User: A phenylalanine sits beside a methionine on one helix of this target, an unannotated protein from an Actinomycetes bacterium. How should a minibinder meet that surface?

Target: MFVTSVDVHNLSAISEVRSVLEIQAAGLAAQRANAQDQIITNALIAEIDAIKGELNMAKLIGLDQRIHRHIYRATHNHFLETSLEQYYGHALRIWFMALNRVEDLSEAIIEHRALLIAIRDNKVEAAEKAMRDHMEGFEASIRKSF

Starting binder: SRPSLQERKEFFEQLVDNADPEDRADVLAFIANVIAYLREELASGSNSEGEREELRELIAFIRSLVRRIRR

Modelled complex:
């Protein structure tokens, strides 16, 4: 058994920091995404639209990683990007250890569609709200596993 | 509610075996993160000897799967 009460405590502590940074990243990405970024944003939205019924976990994990990496890159703030890549790695492995169901990952990926649209449309407050809702749902799901 | 050691091994085996060539880099990035986490847990000193053996077994298994991937 690799997930313990210590892991749950660490997740909460990590999530407190990660949530603040992720919400900021969503807002900054919506504010700062350039034309090249928005080409990638549109491609990712199309990939999300194509995952209906997708059962291949490798494709879902890959897409989730690329979505987050893109959002962090689109902030054009190297410190924030680097910090969030580290926190995202922690969250992803805890997700694997606690949840790892195809439908849970698929649902989480679909939640990013609204966020990416807000980024595409330069809607700072909508992007921040979408990310806040996602982070709250993610933490609630992990707590239910313990 | 949490996966057993056998279920975790099956997850990674299926992840690697079902990865199309275009997905391999993403799978390797995910696996690298998991291995790093498992090594941190192994080094922490907070696990029983049985738990440590399971961690070592899982790490070794995942590493054997990585050797199948060429990227």
């Amino acid at each position: 058994m690799f997930v313990t009460s210590v892991d749950v405590h660490n997740l909460s502590a990590i999530s407190e920091v990660r949530s603040v940074l992720e919400i900021q990243a969503a807002g900054l990405a919506a504010q700062r995404a350039n034309a090249q970024d928005q080409i990638i944003t549109n491609a990712l939205i199309a990939e999300i639209d194509a995952i209906k019924g997708e059962l291949n976990m490798a494709k879902l994990i890959g897409l989730d990683q690329r979505i987050h990496r893109h959002i962090y890159r689109a902030t054009h703030n190297h410190f924030l990007e680097t910090s969030l890549e580290q926190y995202y790695g922690h969250a992803l492995r805890i997700w694997f250890m606690a949840l790892n169901r195809v439908e849970d990952l698929s649902e989480a990926i679909i939640e990013h569609r609204a966020l990416l649209i807000a980024i595409r449309d330069n809607k700072v407050e909508a992007a921040e709200k979408a990310m806040r809702d996602h982070m709250e749902g993610f933490e609630a799901s992990i707590r239910k596993s313990f | 509610s949490r996966p057993s050691l056998q279920e975790r091994k099956e997850f990674f085996e299926q992840l690697v075996d079902n990865a199309d060539p275009e997905d391999r880099a993403d799978v390797l990035a995910f696996i690298a993160n998991v291995i790093a986490y498992l090594r941190e847990e192994l080094a922490s000193g907070s696990n029983s000897e049985g738990e440590r053996e399971e961690l070592r077994e899982l790490i070794a298994f995942i590493r054997s799967l990585v050797r199948r991937i060429r990227r």

Advisor: The starting binder has three helices and lays the first two against that residue, target Phe96, and its surroundings. All structures and outcomes here are computed, so better and worse reflect predictions rather than measured affinities. Each mutant carries substitutions in the binder and is compared with the template, the best design so far.

User: What happens with p.Leu15Phe, p.Asp20Glu and p.Glu51Tyr?

Advisor: This mutant is far less likely to bind, by the model, and cannot be placed reliably on the target. In the template, binder Leu15 nestles against target Met57, Ala58 and Ile61, Asp20 pairs with target Lys59, and Glu51 only grazes the target. A ring may crowd position 15, but the substitutions cannot be separated.

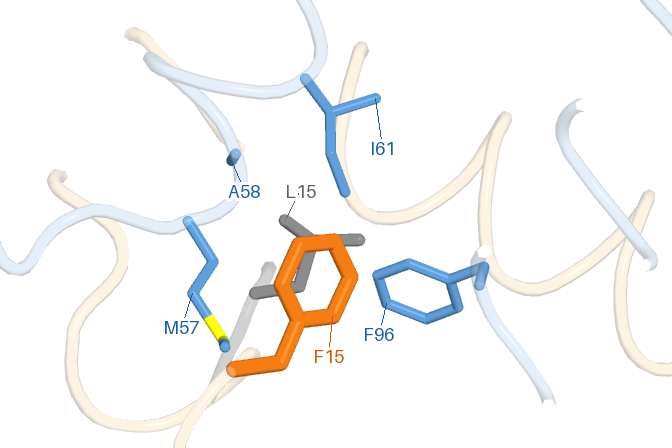
Binder p.Leu15Phe near target Met57, Ala58, Ile61 and Phe96, with the old side chain gray, the new one orange and target residues blue. These views use one predicted model apiece and draw its polar contacts as dashes; some don't hold up in repeat predictions, and the text doesn't count them.

User: And p.Phe11Leu with p.Leu55Lys?

Advisor: The pair is predicted to bind more tightly and becomes the template. In helix 1, Phe11 touched target Met57 and Phe96, whereas Leu11 touches Phe96 and Asn100. Lys55, in helix 3, gives up leucine's contact with target Phe2. Binder Leu15 now reaches target Phe96, and Phe30 and Val34 reach target Arg93, so the smaller residue at 11 may let the helices settle differently.

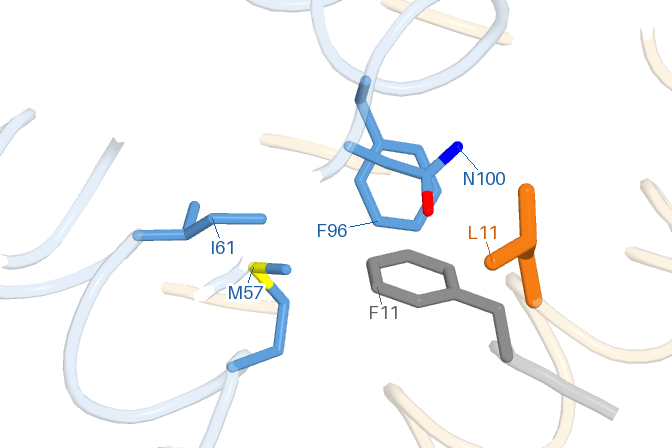
Binder p.Phe11Leu with target Met57, Ile61, Phe96 and Asn100.

User: What about p.Arg8Tyr and p.Leu11Lys?

Advisor: Predicted binding tightens again, and both are carried forward. Arg8 lay against target Phe2; Tyr8 keeps that contact, rests on target Met97 and hydrogen-bonds to its backbone. Lys11 stays against target Phe96 and adds a hydrogen bond to its backbone. Both side chains combine a nonpolar stretch with a polar tip, which plausibly suits the exposed end of this target helix.

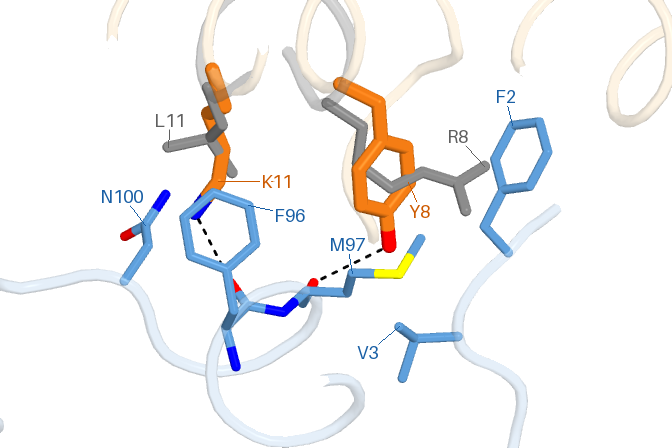
Binder p.Leu11Lys and p.Arg8Tyr with target Phe2, Val3, Phe96, Met97 and Asn100.

User: How do p.Tyr37Leu and p.Glu40Asp fare in helix 2?

Advisor: They are predicted to bind more weakly, so the template stays. Tyr37 lay on target Arg93 and hydrogen-bonded to target Asp7. Leu37 touches target His90 and Arg93 without that bond, while neither acid at 40 makes steady contact. A flat ring may suit the arginine better than a branched side chain does.

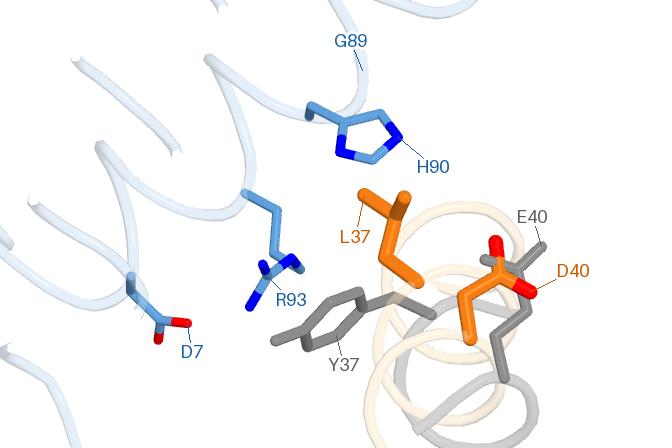
Binder p.Tyr37Leu and p.Glu40Asp with target Asp7, Gly89, His90 and Arg93.

User: What do p.Arg2His and p.Lys55Ile do?

Advisor: Predicted binding is about the same, and neither is kept. His2, in the binder's opening loop, touches target Met1 as arginine did. Lys55, which brushes target Phe2 in this template, gives way to an isoleucine against Val3. These contacts with the target's N-terminal tail seem undemanding.

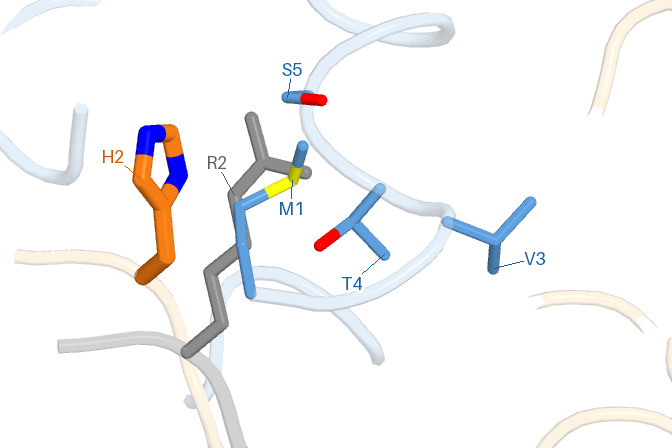
Binder p.Arg2His with target Met1, Val3, Thr4 and Ser5.

User: Suppose p.Tyr8Arg comes with p.Leu15Ile?

Advisor: That mutant is predicted to bind much more weakly and is set aside. Arg8 retains the hydrogen bond to the backbone of target Met97, and Ile15 keeps leucine's contacts with target Met57, Ala58 and Phe96 while adding Ile61. Farther off, binder Asp26 and Tyr37 lose hydrogen bonds to target Gln65 and Asp7. Isoleucine's branching near the backbone might shift the helices, but the local contacts do not explain the drop.

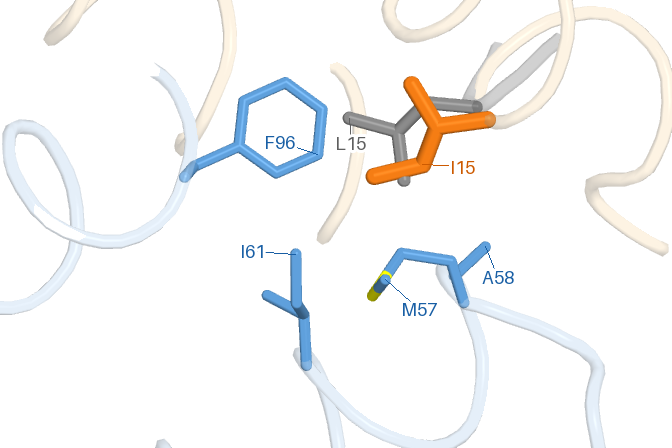
Binder p.Leu15Ile with target Met57, Ala58, Ile61 and Phe96.

User: And p.Arg2Asn, p.Asp23Tyr and p.Asp26Leu together?

Advisor: By the model, binding is far less likely; no trustworthy arrangement emerges, and the template stands. Binder Arg2 touched target Met1, Asp23 formed a salt bridge with target Lys59, and Asp26 lay over target Gly62 while pairing with Arg66. Larger, greasier side chains may fit poorly against this close, charged surface, though no single substitution can be blamed.

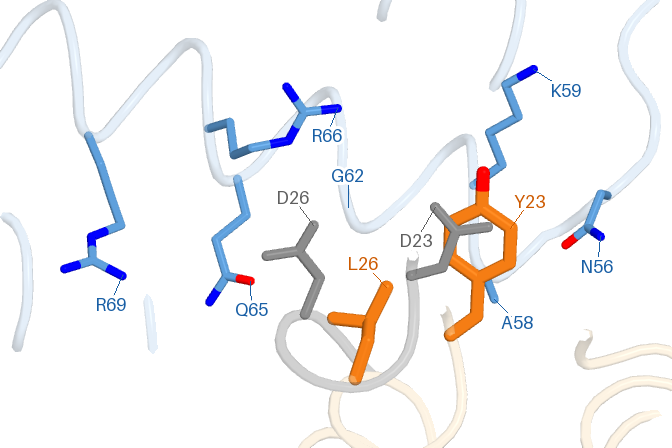
Binder p.Asp26Leu and p.Asp23Tyr with target Asn56, Ala58, Lys59, Gly62, Gln65, Arg66 and Arg69.

User: What comes of p.Asp20Arg with p.Leu38Trp?

Advisor: The model finds little change in binding, so the template remains. Arg20 puts a positive charge beside target Lys59, and the salt bridges from binder Asp20, Glu22 and Asp23 to that lysine disappear. Trp38 touches target Met97, where leucine touched Phe2. Either those bridges are worth little or the tryptophan offsets their loss.

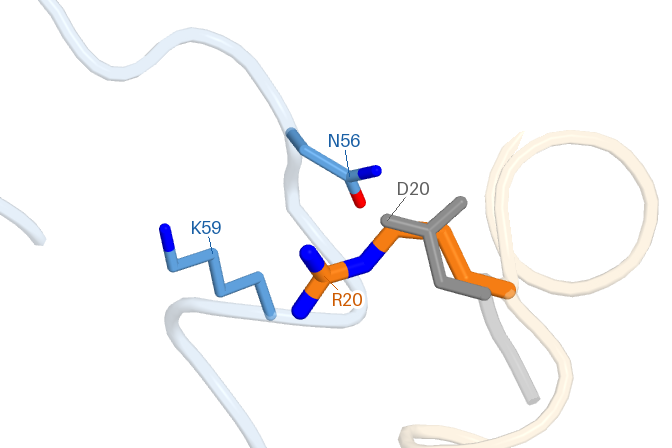
Binder p.Asp20Arg with target Asn56 and Lys59.

User: How about p.Tyr8Arg with p.Asp26Tyr?

Advisor: Much weaker binding is predicted, and both are dropped. Arg8 preserves tyrosine's contacts with target Phe2 and Met97 and adds Leu99. Tyr26 still touches target Gly62 but loses the aspartate's salt bridge to Arg66 and its backbone hydrogen bond to Gln65. A bulky ring here may hold helix 2 away from the target.

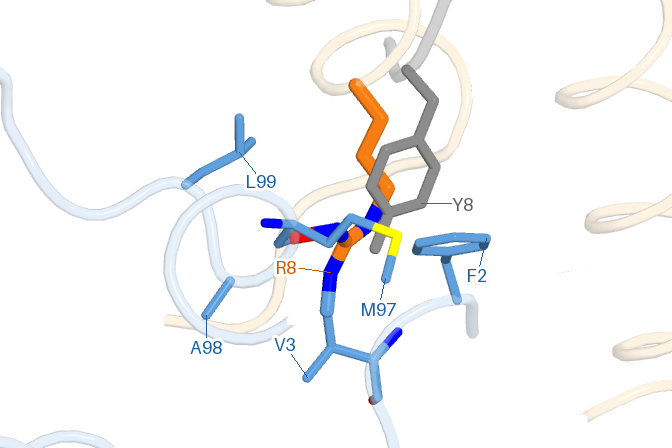
Binder p.Tyr8Arg with target Phe2, Val3, Met97, Ala98 and Leu99.

User: What is the effect of p.Arg2Met and p.Val27Lys?

Advisor: The mutant is predicted to bind far more weakly and is not kept. Met2 still meets target Met1 and also reaches Val3. Val27 sat against target Ala58, which Lys27 hardly reaches, and the salt bridges to target Lys59 vanish. A long, charged side chain at a compact nonpolar contact seems the likelier cause.

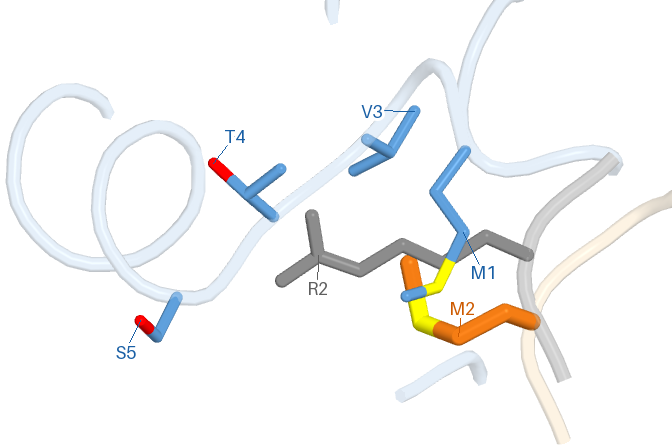
Binder p.Arg2Met with target Met1, Val3, Thr4 and Ser5.

User: And p.Tyr37Phe with p.Glu51His?

Advisor: Predicted binding hardly moves, leaving the template in place. Phe37 stays on target Arg93 but has no hydroxyl to bond with Asp7. His51 makes fuller contact with target Met1 than glutamate did. Set beside the leucine mutant, this suggests that the ring at 37 matters more than the hydrogen bond.

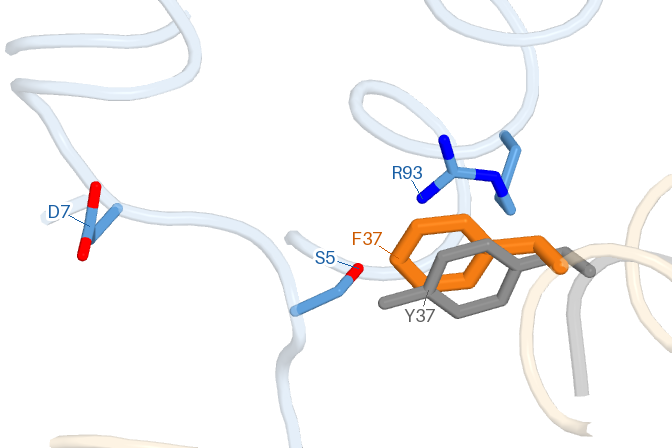
Binder p.Tyr37Phe with target Ser5, Asp7 and Arg93.

User: What follows from p.Arg2Asp and p.Phe30Ala?

Advisor: The model predicts much weaker binding, so the template holds. Asp2 maintains the contact with target Met1. Phe30, midway along helix 2, filled the space among target Ile61, Leu92, Arg93 and Phe96, which alanine only skims. Binder Lys11 and Val34 also lose packing against the target. An unfilled hydrophobic hollow is the probable cost.

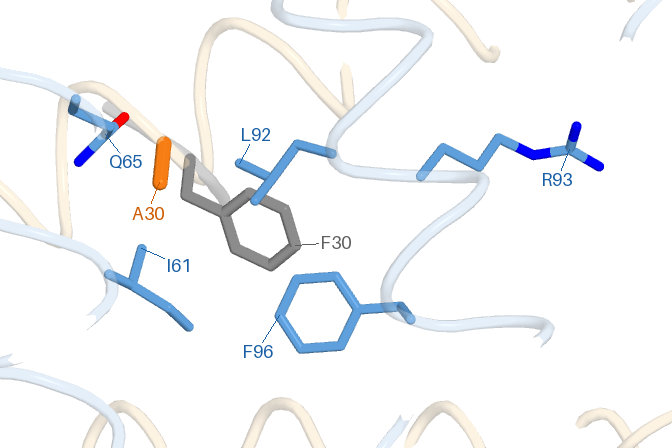
Binder p.Phe30Ala with target Ile61, Gln65, Leu92, Arg93 and Phe96.

User: What if p.Tyr8Arg is paired with p.Tyr37Phe?

Advisor: This mutant is about as likely to bind as the template, by the model, and does not replace it. Arg8 only grazes target Met97, without tyrosine's hydrogen bond, while Phe37 lies on target His90 and Arg93. Since arginine is tolerated here, the large losses in its earlier pairings point more toward p.Leu15Ile and p.Asp26Tyr.

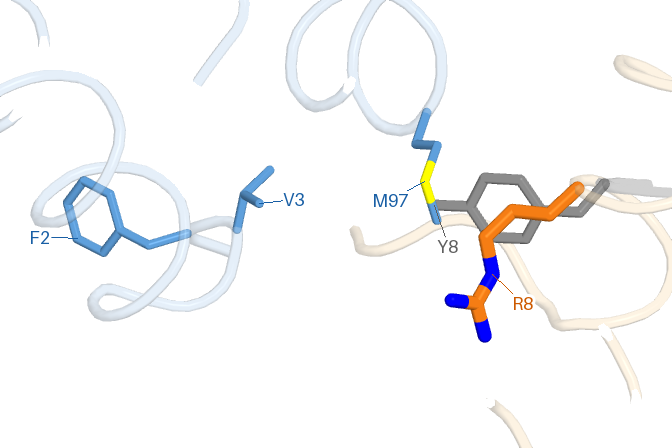
Binder p.Tyr8Arg with target Phe2, Val3 and Met97.

User: How do p.Arg2Lys and p.Asp20Ser compare?

Advisor: They leave predicted binding essentially unchanged and are not adopted. Lys2 takes over the contact with target Met1. Ser20 has no steady partner, and the salt bridges to target Lys59 are again lost. Those charge pairs appear dispensable, perhaps because water competes for them.

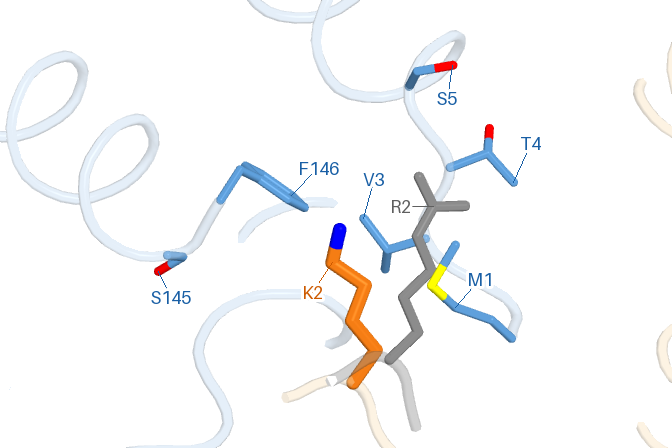
Binder p.Arg2Lys with target Met1, Val3, Thr4, Ser5, Ser145 and Phe146.

User: What about p.Phe30Leu and p.Tyr37Trp?

Advisor: Together they are predicted to bind more tightly, making a new template. Leu30 keeps phenylalanine's contacts with target Ile61, Leu92, Arg93 and Phe96. Trp37 lies on target Arg93 without tyrosine's bond to Asp7, and binder Asn33 gains a hydrogen bond to that arginine. Leucine may fill the hollow more comfortably, or the broader ring may cover the arginine better; the pair shares the credit.

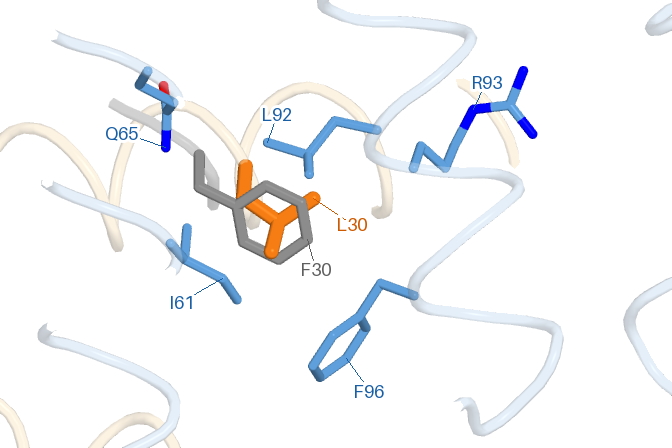
Binder p.Phe30Leu with target Ile61, Gln65, Leu92, Arg93 and Phe96.

User: And p.Glu22Arg, p.Asp26Gly and p.Ser64Gly?

Advisor: Tighter binding is predicted, and all three enter the template. Glu22 had no steady partner, whereas Arg22 forms a salt bridge with target Glu47, despite the nearby positive charge of target Arg66. Gly26 gives up aspartate's salt bridge, by now with target Arg69, but keeps the backbone hydrogen bond to Gln65. Position 64 has no steady contact either way. The new charge pair may help, and glycine's tolerance suggests that bulk, more than lost charge, troubled the earlier substitutions at 26.

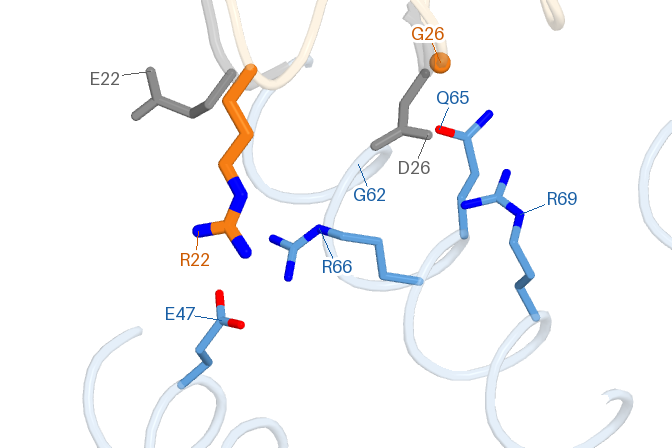
Binder p.Asp26Gly and p.Glu22Arg with target Glu47, Gly62, Gln65, Arg66 and Arg69.

User: What happens with p.Phe12Met and p.Leu30Phe?

Advisor: This mutant is predicted to bind far more weakly and is discarded. Phe12 touched target Phe96 and Met97, while Met12 reaches only Phe96. Phe30 has the same partners as Leu30, but binder Asn33 and Val34 lose packing on target Arg93 and Met97, respectively. Earlier templates accommodated Phe30, so suspicion leans toward the missing ring at 12, though neither substitution is isolated.

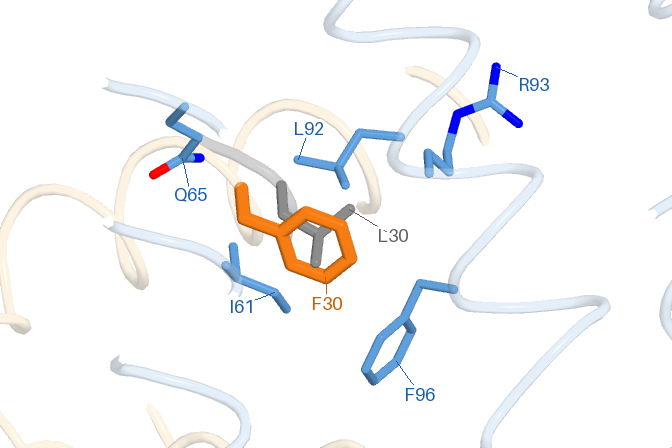
Binder p.Leu30Phe with target Ile61, Gln65, Leu92, Arg93 and Phe96.

User: And p.Asn18Gly with p.Trp37Leu?

Advisor: Binding is predicted to be weaker, so the template is retained. Gly18 preserves the backbone hydrogen bond to target Asn56. Leu37 touches target Arg93 but loses tryptophan's contact with Asp7, and binder Asn33 now bonds to Arg93 through its backbone instead. This second setback with leucine supports a preference for a ring at 37, although glycine might also loosen helix 1.

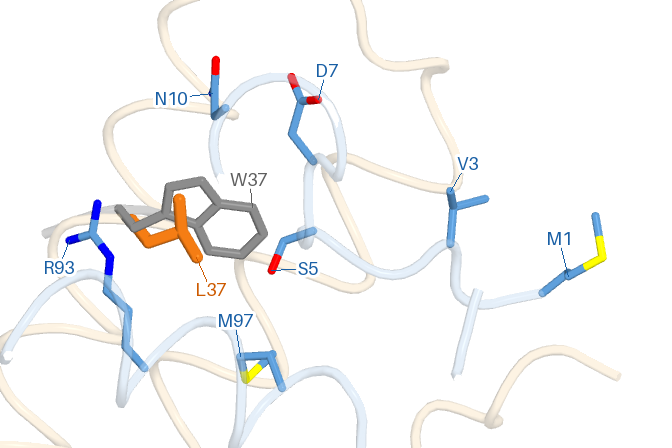
Binder p.Trp37Leu with target Met1, Val3, Ser5, Asp7, Asn10, Arg93 and Met97.

User: Which design comes out best overall?

Advisor: The template carrying p.Arg8Tyr, p.Phe11Lys, p.Glu22Arg, p.Asp26Gly, p.Phe30Leu, p.Tyr37Trp, p.Leu55Lys and p.Ser64Gly is predicted to bind far more tightly than the start, with a confidently modelled interface.

Its sequence: SRPSLQEYKEKFEQLVDNADPRDRAGVLALIANVIAWLREELASGSNSEGEREEKRELIAFIRGLVRRIRR

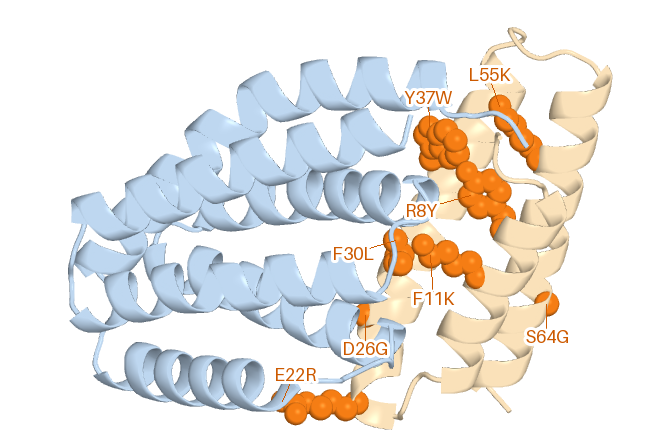
The whole final complex, with the target pale blue, the binder pale orange and side chains that differ from the start as orange spheres.

User: So what does this target want from a binder?

Advisor: The predictions favor a well-fitted nonpolar core around target Phe96: phenylalanine at binder position 12, leucine at 15 and 30, and valine at 27 against target Ala58. They also favor an aromatic ring at 37 over target Arg93. At the rim, the preferred design has Tyr8 and Lys11 hydrogen-bonding to the target backbone at Met97 and Asn100, Arg22 pairing with target Glu47, and a small residue at 26. Binder position 2 and the salt bridges to target Lys59 seem to matter little.

Since substitutions came in groups, these preferences are inferences. The predictions argue against bulk at binder position 26, lysine at 27, alanine at 30, leucine at 37, and replacing Phe12 or Leu15 even with other hydrophobic residues.